Client: The target is an ABM domain-containing protein from Pseudomonas: MAITSINTLEISFSERPDHHIETVLLNHIEQLKQSPGCLSYSLSQRMTGPTCWIVTGYWANENQMFDHFCQGAMTTFIDRLIEAEANLSFARFSANVEGPV

The starting binder is a nanobody: QVQLVESGGGSVQAGGSLRLSCAASGSVSSILSMGWFRQAPGKEREGVAALFVAFGRTYYANSVKGRFTVSLDNAKNTVYLQMNSLKPEDTALYYCAADEILRYNGSLSYSYAYWGQGTQVTVSA

Modelled complex:
Amino acid sequence: MAITSINTLEISFSERPDHHIETVLLNHIEQLKQSPGCLSYSLSQRMTGPTCWIVTGYWANENQMFDHFCQGAMTTFIDRLIEAEANLSFARFSANVEGPV
Amino acid sequence: QVQLVESGGGSVQAGGSLRLSCAASGSVSSILSMGWFRQAPGKEREGVAALFVAFGRTYYANSVKGRFTVSLDNAKNTVYLQMNSLKPEDTALYYCAADEILRYNGSLSYSYAYWGQGTQVTVSA
Repeated sequence: MAITSINTLEISFSERPDHHIETVLLNHIEQLKQSPGCLSYSLSQRMTGPTCWIVTGYWANENQMFDHFCQGAMTTFIDRLIEAEANLSFARFSANVEGPV
Repeated sequence: QVQLVESGGGSVQAGGSLRLSCAASGSVSSILSMGWFRQAPGKEREGVAALFVAFGRTYYANSVKGRFTVSLDNAKNTVYLQMNSLKPEDTALYYCAADEILRYNGSLSYSYAYWGQGTQVTVSA
């Protein structure tokens, strides 16, 4: 199936996080991967500069992407990040609406 | 692209209640986050509540938890701030804000793209 929609969550901390933070993020991602219609979910880390992670979901169906934002796996993840005082930046992308120029 | 209009401000005695409204128009389907902010004279603007529209979650400043509640009426594209048990220190100009990007910096960030003009709330002893 072709990717038509993508969601991103950029995560950083003002103070150094627990050294197990990457494992915690990967555990949440494993739950998110189980969402109906999910093609993939990945974790990336900024190569240079202040430490920052990007969690990315890939979807063939835009409505399935939208549906998972309010489901328990995602809302639990967001709640945990807020409790850990993370800085968050969230965005959605659709390849189907992007045109040349 | 998004216009926000606050209403519902006024004067009330301590212990009273008010409900503020924030009517959104324009490209409202693109909004991922909204927030309520307030600024008292001579003070820095502070976050009161954050609404993560994308996730259907709301977070509150400690100073208002248990007293203030945010709700959303999707049919009217209106966000409400129900303020109960008001105190004189709640006196401020209250602002609604929105963004097409959801950002949060751990302190109910004020870095939003769209802002209303504000509505005054005055709480007398």

How does it sit?

Consultant: Everything I describe, structures and outcomes alike, is computed by a model, and real binding may differ. Numbering runs sequentially along each chain. The binder's CDR2 covers the target's Phe69, Met74, Ile78 and Ile82 on a helical surface, with Arg57 and Tyr59 engaging target Asp79. CDR3 forms backbone hydrogen bonds with a target strand at Leu88 and Phe90, while CDR1 rests against Phe90 and Arg92.

Client: The first step mutates the binder's Leu32 to Gln, Phe55 to Asp and Asn105 to Tyr. What happens?

Consultant: Leu32 contacts target Phe90 and Arg92, Phe55 lies against Phe69, Met74, Ile78 and Phe90, and Asn105 grazes Asn87. The combination is predicted to be severely damaging, with no reliable pose. Burying a charge in that oily patch is probably costly, though the mutations cannot be separated.

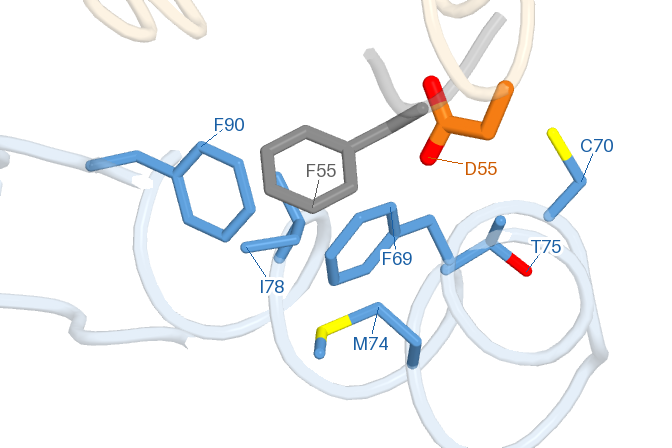
Phe55 to Asp near target Phe69, Met74, Ile78 and Phe90, overlaid on the earlier pose, with the old side chain gray, the new orange and target residues blue. In every panel, a dashed line is a polar contact in that particular model; a bond that most other predictions lack is treated as absent in the text.

Client: What about Phe52 to Val with Gly56 to Ser?

Consultant: Phe52 rests on target Ile78 and Ile82, and Gly56 brushes Cys70. This pair is predicted to be very damaging, leaving the binder's placement uncertain. Valine may be too short, or the loop may need glycine's flexibility.

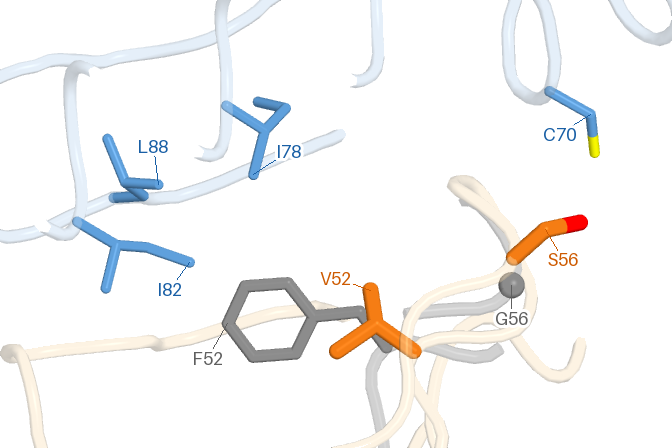
Phe52 to Val and Gly56 to Ser, with target Cys70, Ile78 and Ile82.

Client: And Phe52 to Tyr alone?

Consultant: Changing that ring beside target Ile78 and Ile82 is predicted to be heavily damaging. Tyrosine makes no consistent target contact, perhaps because its hydroxyl fits poorly in a tight, nonpolar space.

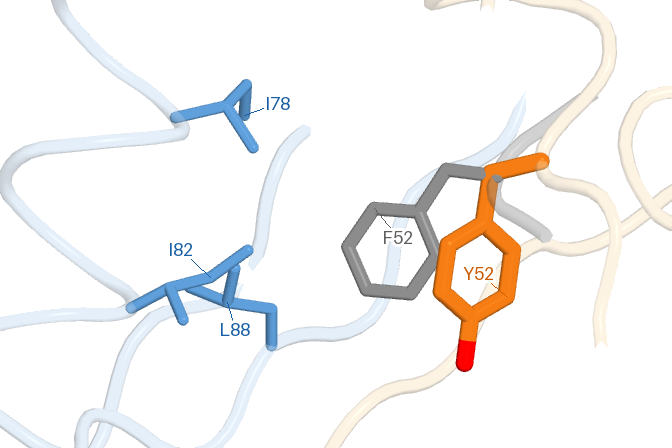
Phe52 to Tyr, with target Ile78, Ile82 and Leu88.

Client: Next come Ser29 to Trp, Tyr59 to His and Tyr104 to Asn.

Consultant: Ser29 skims target Arg92. Both tyrosines touch Ile82, with Tyr59 hydrogen bonding to Asp79 and Tyr104 pairing backbones with Leu88. Together, the mutations are predicted to be severely damaging. No dependable pose emerges, possibly because smaller, polar replacements uncover Ile82.

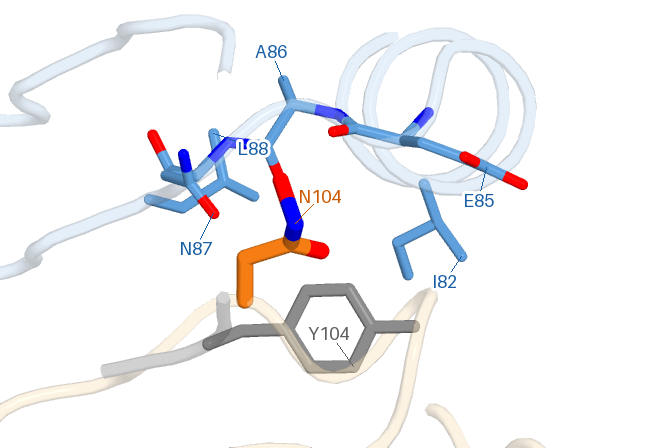
Tyr104 to Asn, with target Ile82, Asn87 and Leu88.

Client: How about Ser30 to Gln, Arg57 to Met and Leu102 to Tyr?

Consultant: Ser30 grazes target Arg92, Arg57 touches Thr75 and forms a salt bridge with Asp79, and Leu102 meets Phe90 through packing and a backbone hydrogen bond. The step is predicted to be very damaging, and the complex is poorly defined. Methionine cannot make the salt bridge, and tyrosine might crowd the strand.

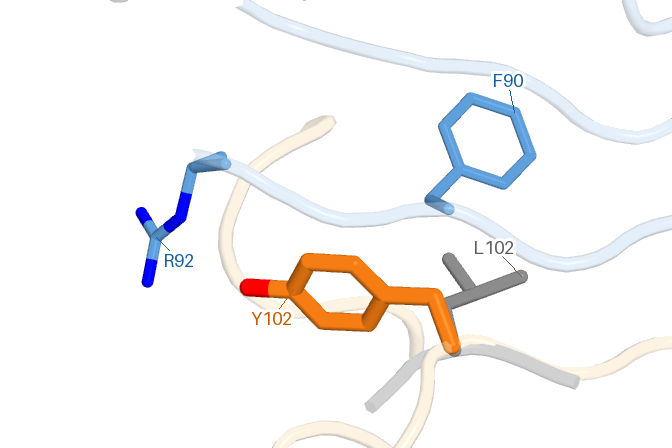
Leu102 to Tyr, with target Phe90 and Arg92.

Client: Then Ser29 to Asn, Leu32 to Ala and Arg103 to His?

Consultant: Ser29 and Leu32 lie by target Arg92, Leu32 also touches Phe90, and Arg103 leans on Ser89. This is predicted to be damaging, though less so than the earlier steps. His103 hydrogen bonds to Ser89 and Ala32 keeps Phe90, but neither Ala32 nor Asn29 holds Arg92. Thinner packing may be the cost. The starting sequence remains the working design.

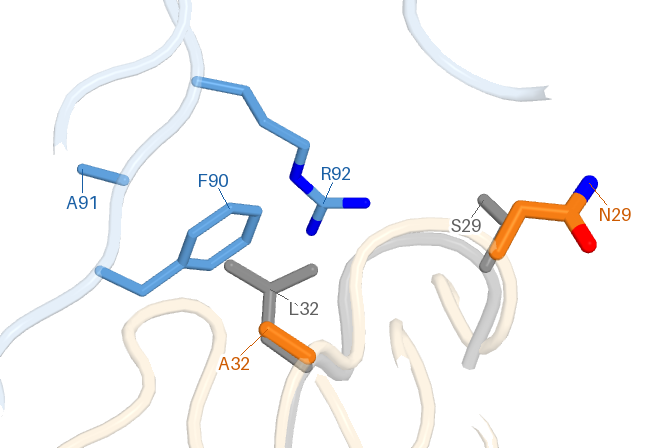
Leu32 to Ala and Ser29 to Asn, with target Phe90 and Arg92.

Client: What of Val28 to Thr, Ala54 to Leu and Gly106 to Pro?

Consultant: Val28 has no regular target contact, Ala54 touches Phe90, and Gly106 brushes Ala86 and Asn87. The set is predicted to be advantageous and becomes the working design. Leu54 reaches target Phe69 as well as Phe90, Pro106 rests on Glu85, and Tyr104 gains packing against Leu88, while Thr28 stays off the interface. Fuller hydrophobic coverage and a stiffer CDR3 could both contribute.

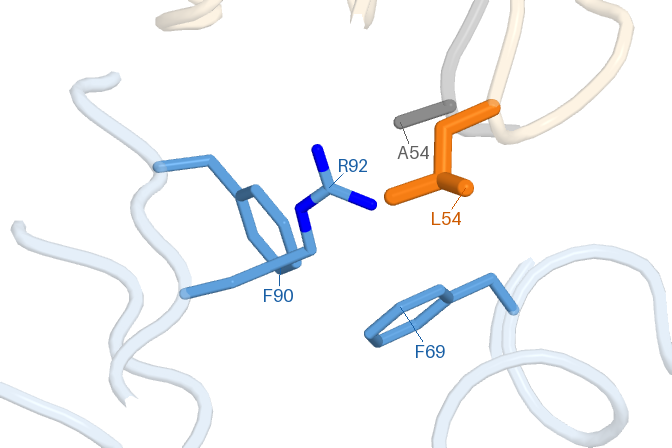
Ala54 to Leu, with target Phe69, Phe90 and Arg92.

Client: From there, Leu54 to Phe, Arg57 to Lys and Ile101 to Pro?

Consultant: Leu54 sits on target Phe69 and Phe90, Arg57 on Thr75 and Asp79, and Ile101 only skims Phe90. These mutations are predicted to be severely damaging, with no convincing pose. Proline could distort the neighboring strand pairing, phenylalanine could be too bulky, or lysine could meet Asp79 less well.

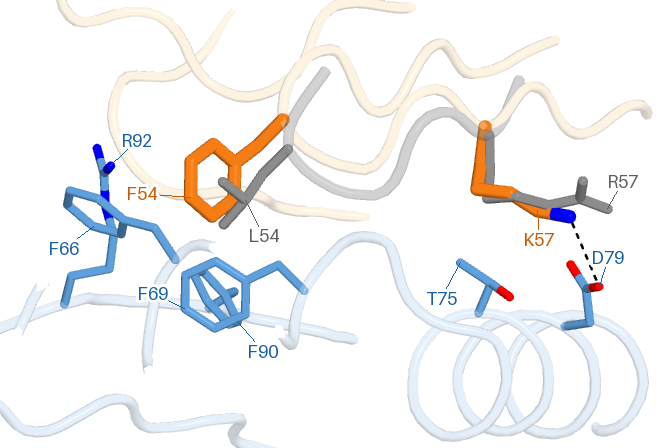
Leu54 to Phe and Arg57 to Lys, with target Phe69, Thr75, Asp79 and Phe90.

Client: And Phe52 to Leu by itself?

Consultant: Replacing the ring that contacts target Ile78 and Ile82 is predicted to be advantageous here, so Leu52 joins the working design. It only grazes Ile78, so its contacts do not explain the gain. A somewhat smaller nonpolar side chain may let its neighbors settle better.

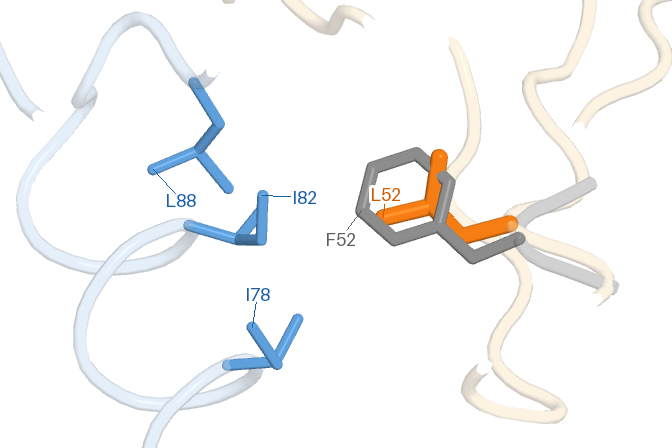
Phe52 to Leu, with target Ile78, Ile82 and Leu88.

Client: What about Leu54 to Ile with Phe55 to Leu?

Consultant: Leu54 now touches target Phe66, Phe69 and Phe90, and Phe55 still spans Phe69, Met74, Ile78 and Phe90. The pair is predicted to be heavily damaging. Ile54 trades Phe90 for Arg92, and Leu55 loses Met74. Binder Asn105 gains Asn87, but Leu32, Tyr59 and Arg103 lose Phe90, Ile78 and Ser89 respectively, suggesting that the whole interface shifts.

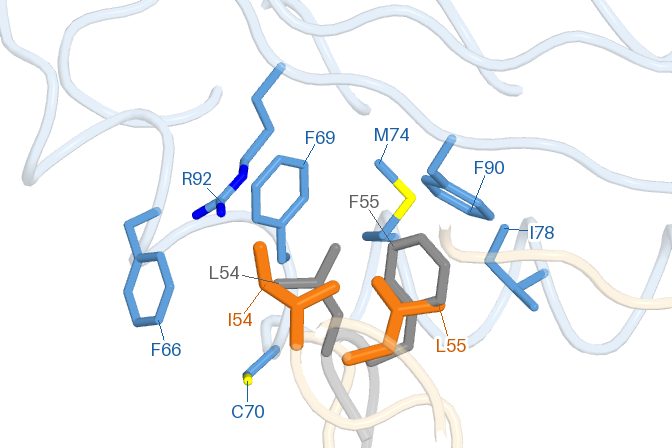
Phe55 to Leu and Leu54 to Ile, with target Phe66, Phe69, Met74 and Phe90.

Client: Then Phe55 to Met and Pro106 to Lys?

Consultant: Phe55 fills the hydrophobic patch, and Pro106 lies on target Glu85 and Ala86. The result is predicted to be very damaging, even though Lys106 forms a salt bridge with Glu85 and Asn105 gains Asn87. Met55 and Tyr59 lose Ile78, and Leu32 and Leu54 lose Phe90. An exposed charge pair apparently cannot repay the lost packing.

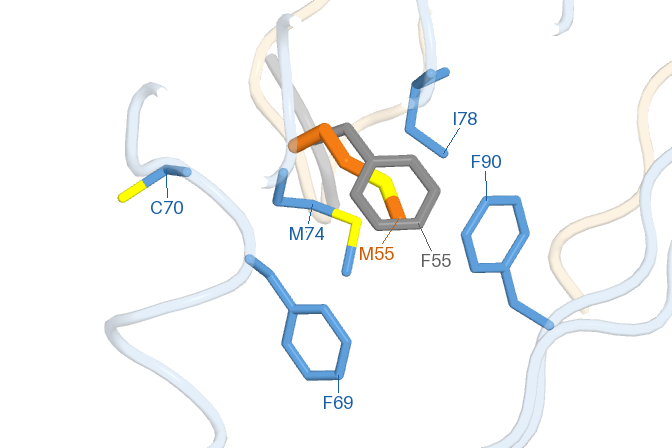
Phe55 to Met, with target Phe69, Met74, Ile78 and Phe90.

Client: And Phe55 to Leu with Pro106 to Gly?

Consultant: Altering those same contacts, at the patch and at target Glu85 and Ala86, is predicted to be severely damaging. No clear pose remains. Leucine may underfill the patch while glycine loosens CDR3.

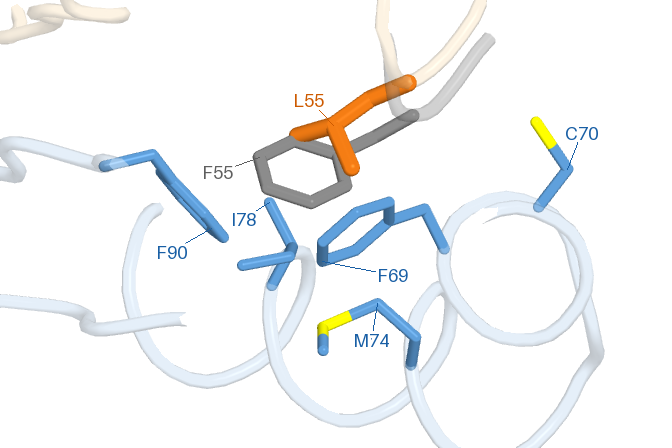
Phe55 to Leu, with target Phe69, Met74, Ile78 and Phe90.

Client: How do Phe55 to Trp and Tyr104 to Asn fare?

Consultant: Phe55 occupies the patch, while Tyr104 contacts target Ile82 and Leu88 and bonds to the latter's backbone. This combination is predicted to be very damaging, with no settled placement. Tryptophan may be oversized, but losing the tyrosine ring could suffice.

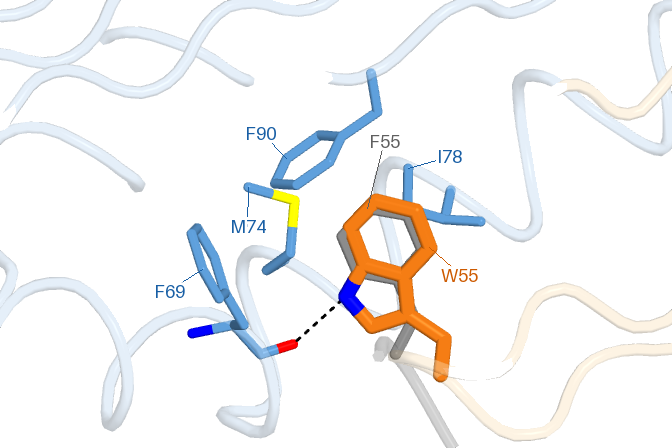
Phe55 to Trp, with target Phe69, Met74, Ile78 and Phe90.

Client: What about Phe55 to Met with Tyr104 to Ser?

Consultant: Removing both rings, from the patch and from target Ile82 and Leu88, is predicted to be heavily damaging. The pose is again unreliable. Serine could in principle keep the backbone bond, so lost side-chain packing is the likelier cause.

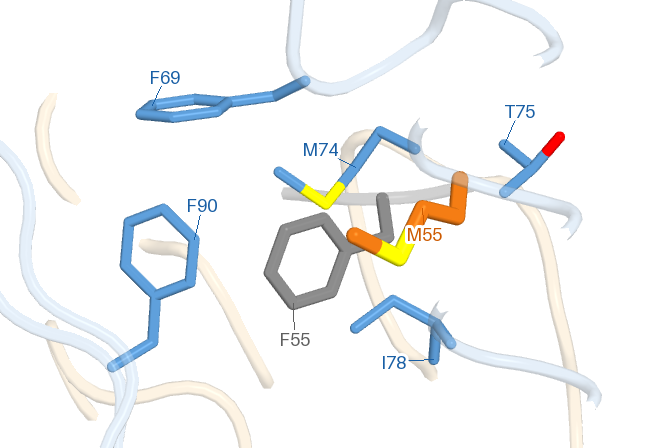
Phe55 to Met, with target Phe69, Met74, Thr75, Ile78 and Phe90.

Client: And Leu54 to Pro with Arg103 to Tyr?

Consultant: Leu54 contacts target Phe66, Phe69 and Phe90, and Arg103 rests on Ser89. The pair is predicted to be advantageous, and both enter the working design. Pro54 keeps Phe69 and Phe90, and Tyr103 keeps Ser89. With no new partners, the contacts leave the gain unexplained. Proline may steady CDR2, or tyrosine may suit the strand.

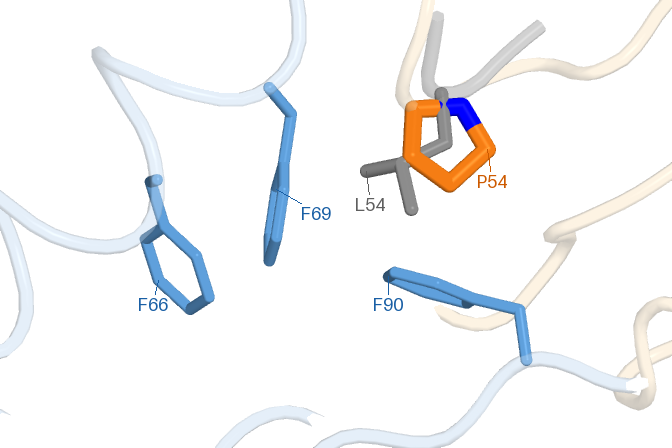
Leu54 to Pro, with target Phe66, Phe69 and Phe90.

Client: What does Leu32 to Gly do?

Consultant: Leu32 leans on target Phe90, and removing its side chain is predicted to be severely damaging. Gly32 has no lasting target contact, so the loss probably reflects less cover for Phe90, a floppier CDR1, or both.

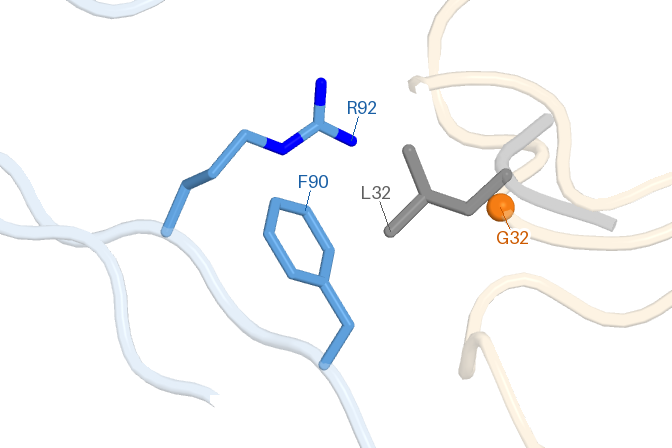
Leu32 to Gly, with target Phe90 and Arg92.

Client: Which design comes out best?

Consultant: The one carrying Thr28, Leu52, Pro54, Tyr103 and Pro106, which is predicted to be far better than the start, with a confidently modelled interface: QVQLVESGGGSVQAGGSLRLSCAASGSTSSILSMGWFRQAPGKEREGVAALLVPFGRTYYANSVKGRFTVSLDNAKNTVYLQMNSLKPEDTALYYCAADEILYYNPSLSYSYAYWGQGTQVTVSA

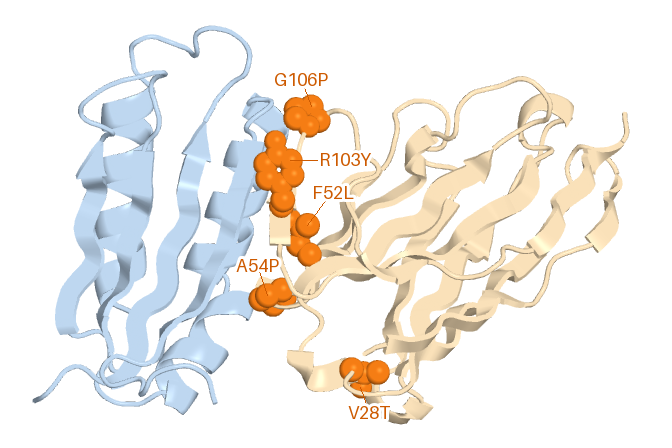
The final complex, with the target pale blue, the binder pale orange and side chains that differ from the start as orange spheres.

Client: So what does this target want from a binder?

Consultant: The predictions favor close nonpolar packing around target Phe69, Met74, Ile78 and Phe90. That means phenylalanine at binder position 55, a compact hydrophobic residue such as proline at 54, and leucine at 32 and 52. Along the strand, the best design pairs Leu102 and Tyr104 with the backbones of target Phe90 and Leu88, sets Tyr103 on Ser89 and has Pro106 on Glu85 and Ala86. Tyr59 and Tyr104 cover target Ile82, while Arg57 and Tyr59 satisfy Asp79.

The predictions argue against tyrosine at 52 and glycine at 32, each tested alone, and against trading central packing for a peripheral salt bridge. Every step that replaces Phe55, Arg57 or Tyr104 also fares badly, but always alongside other mutations, so the case for keeping each is less direct.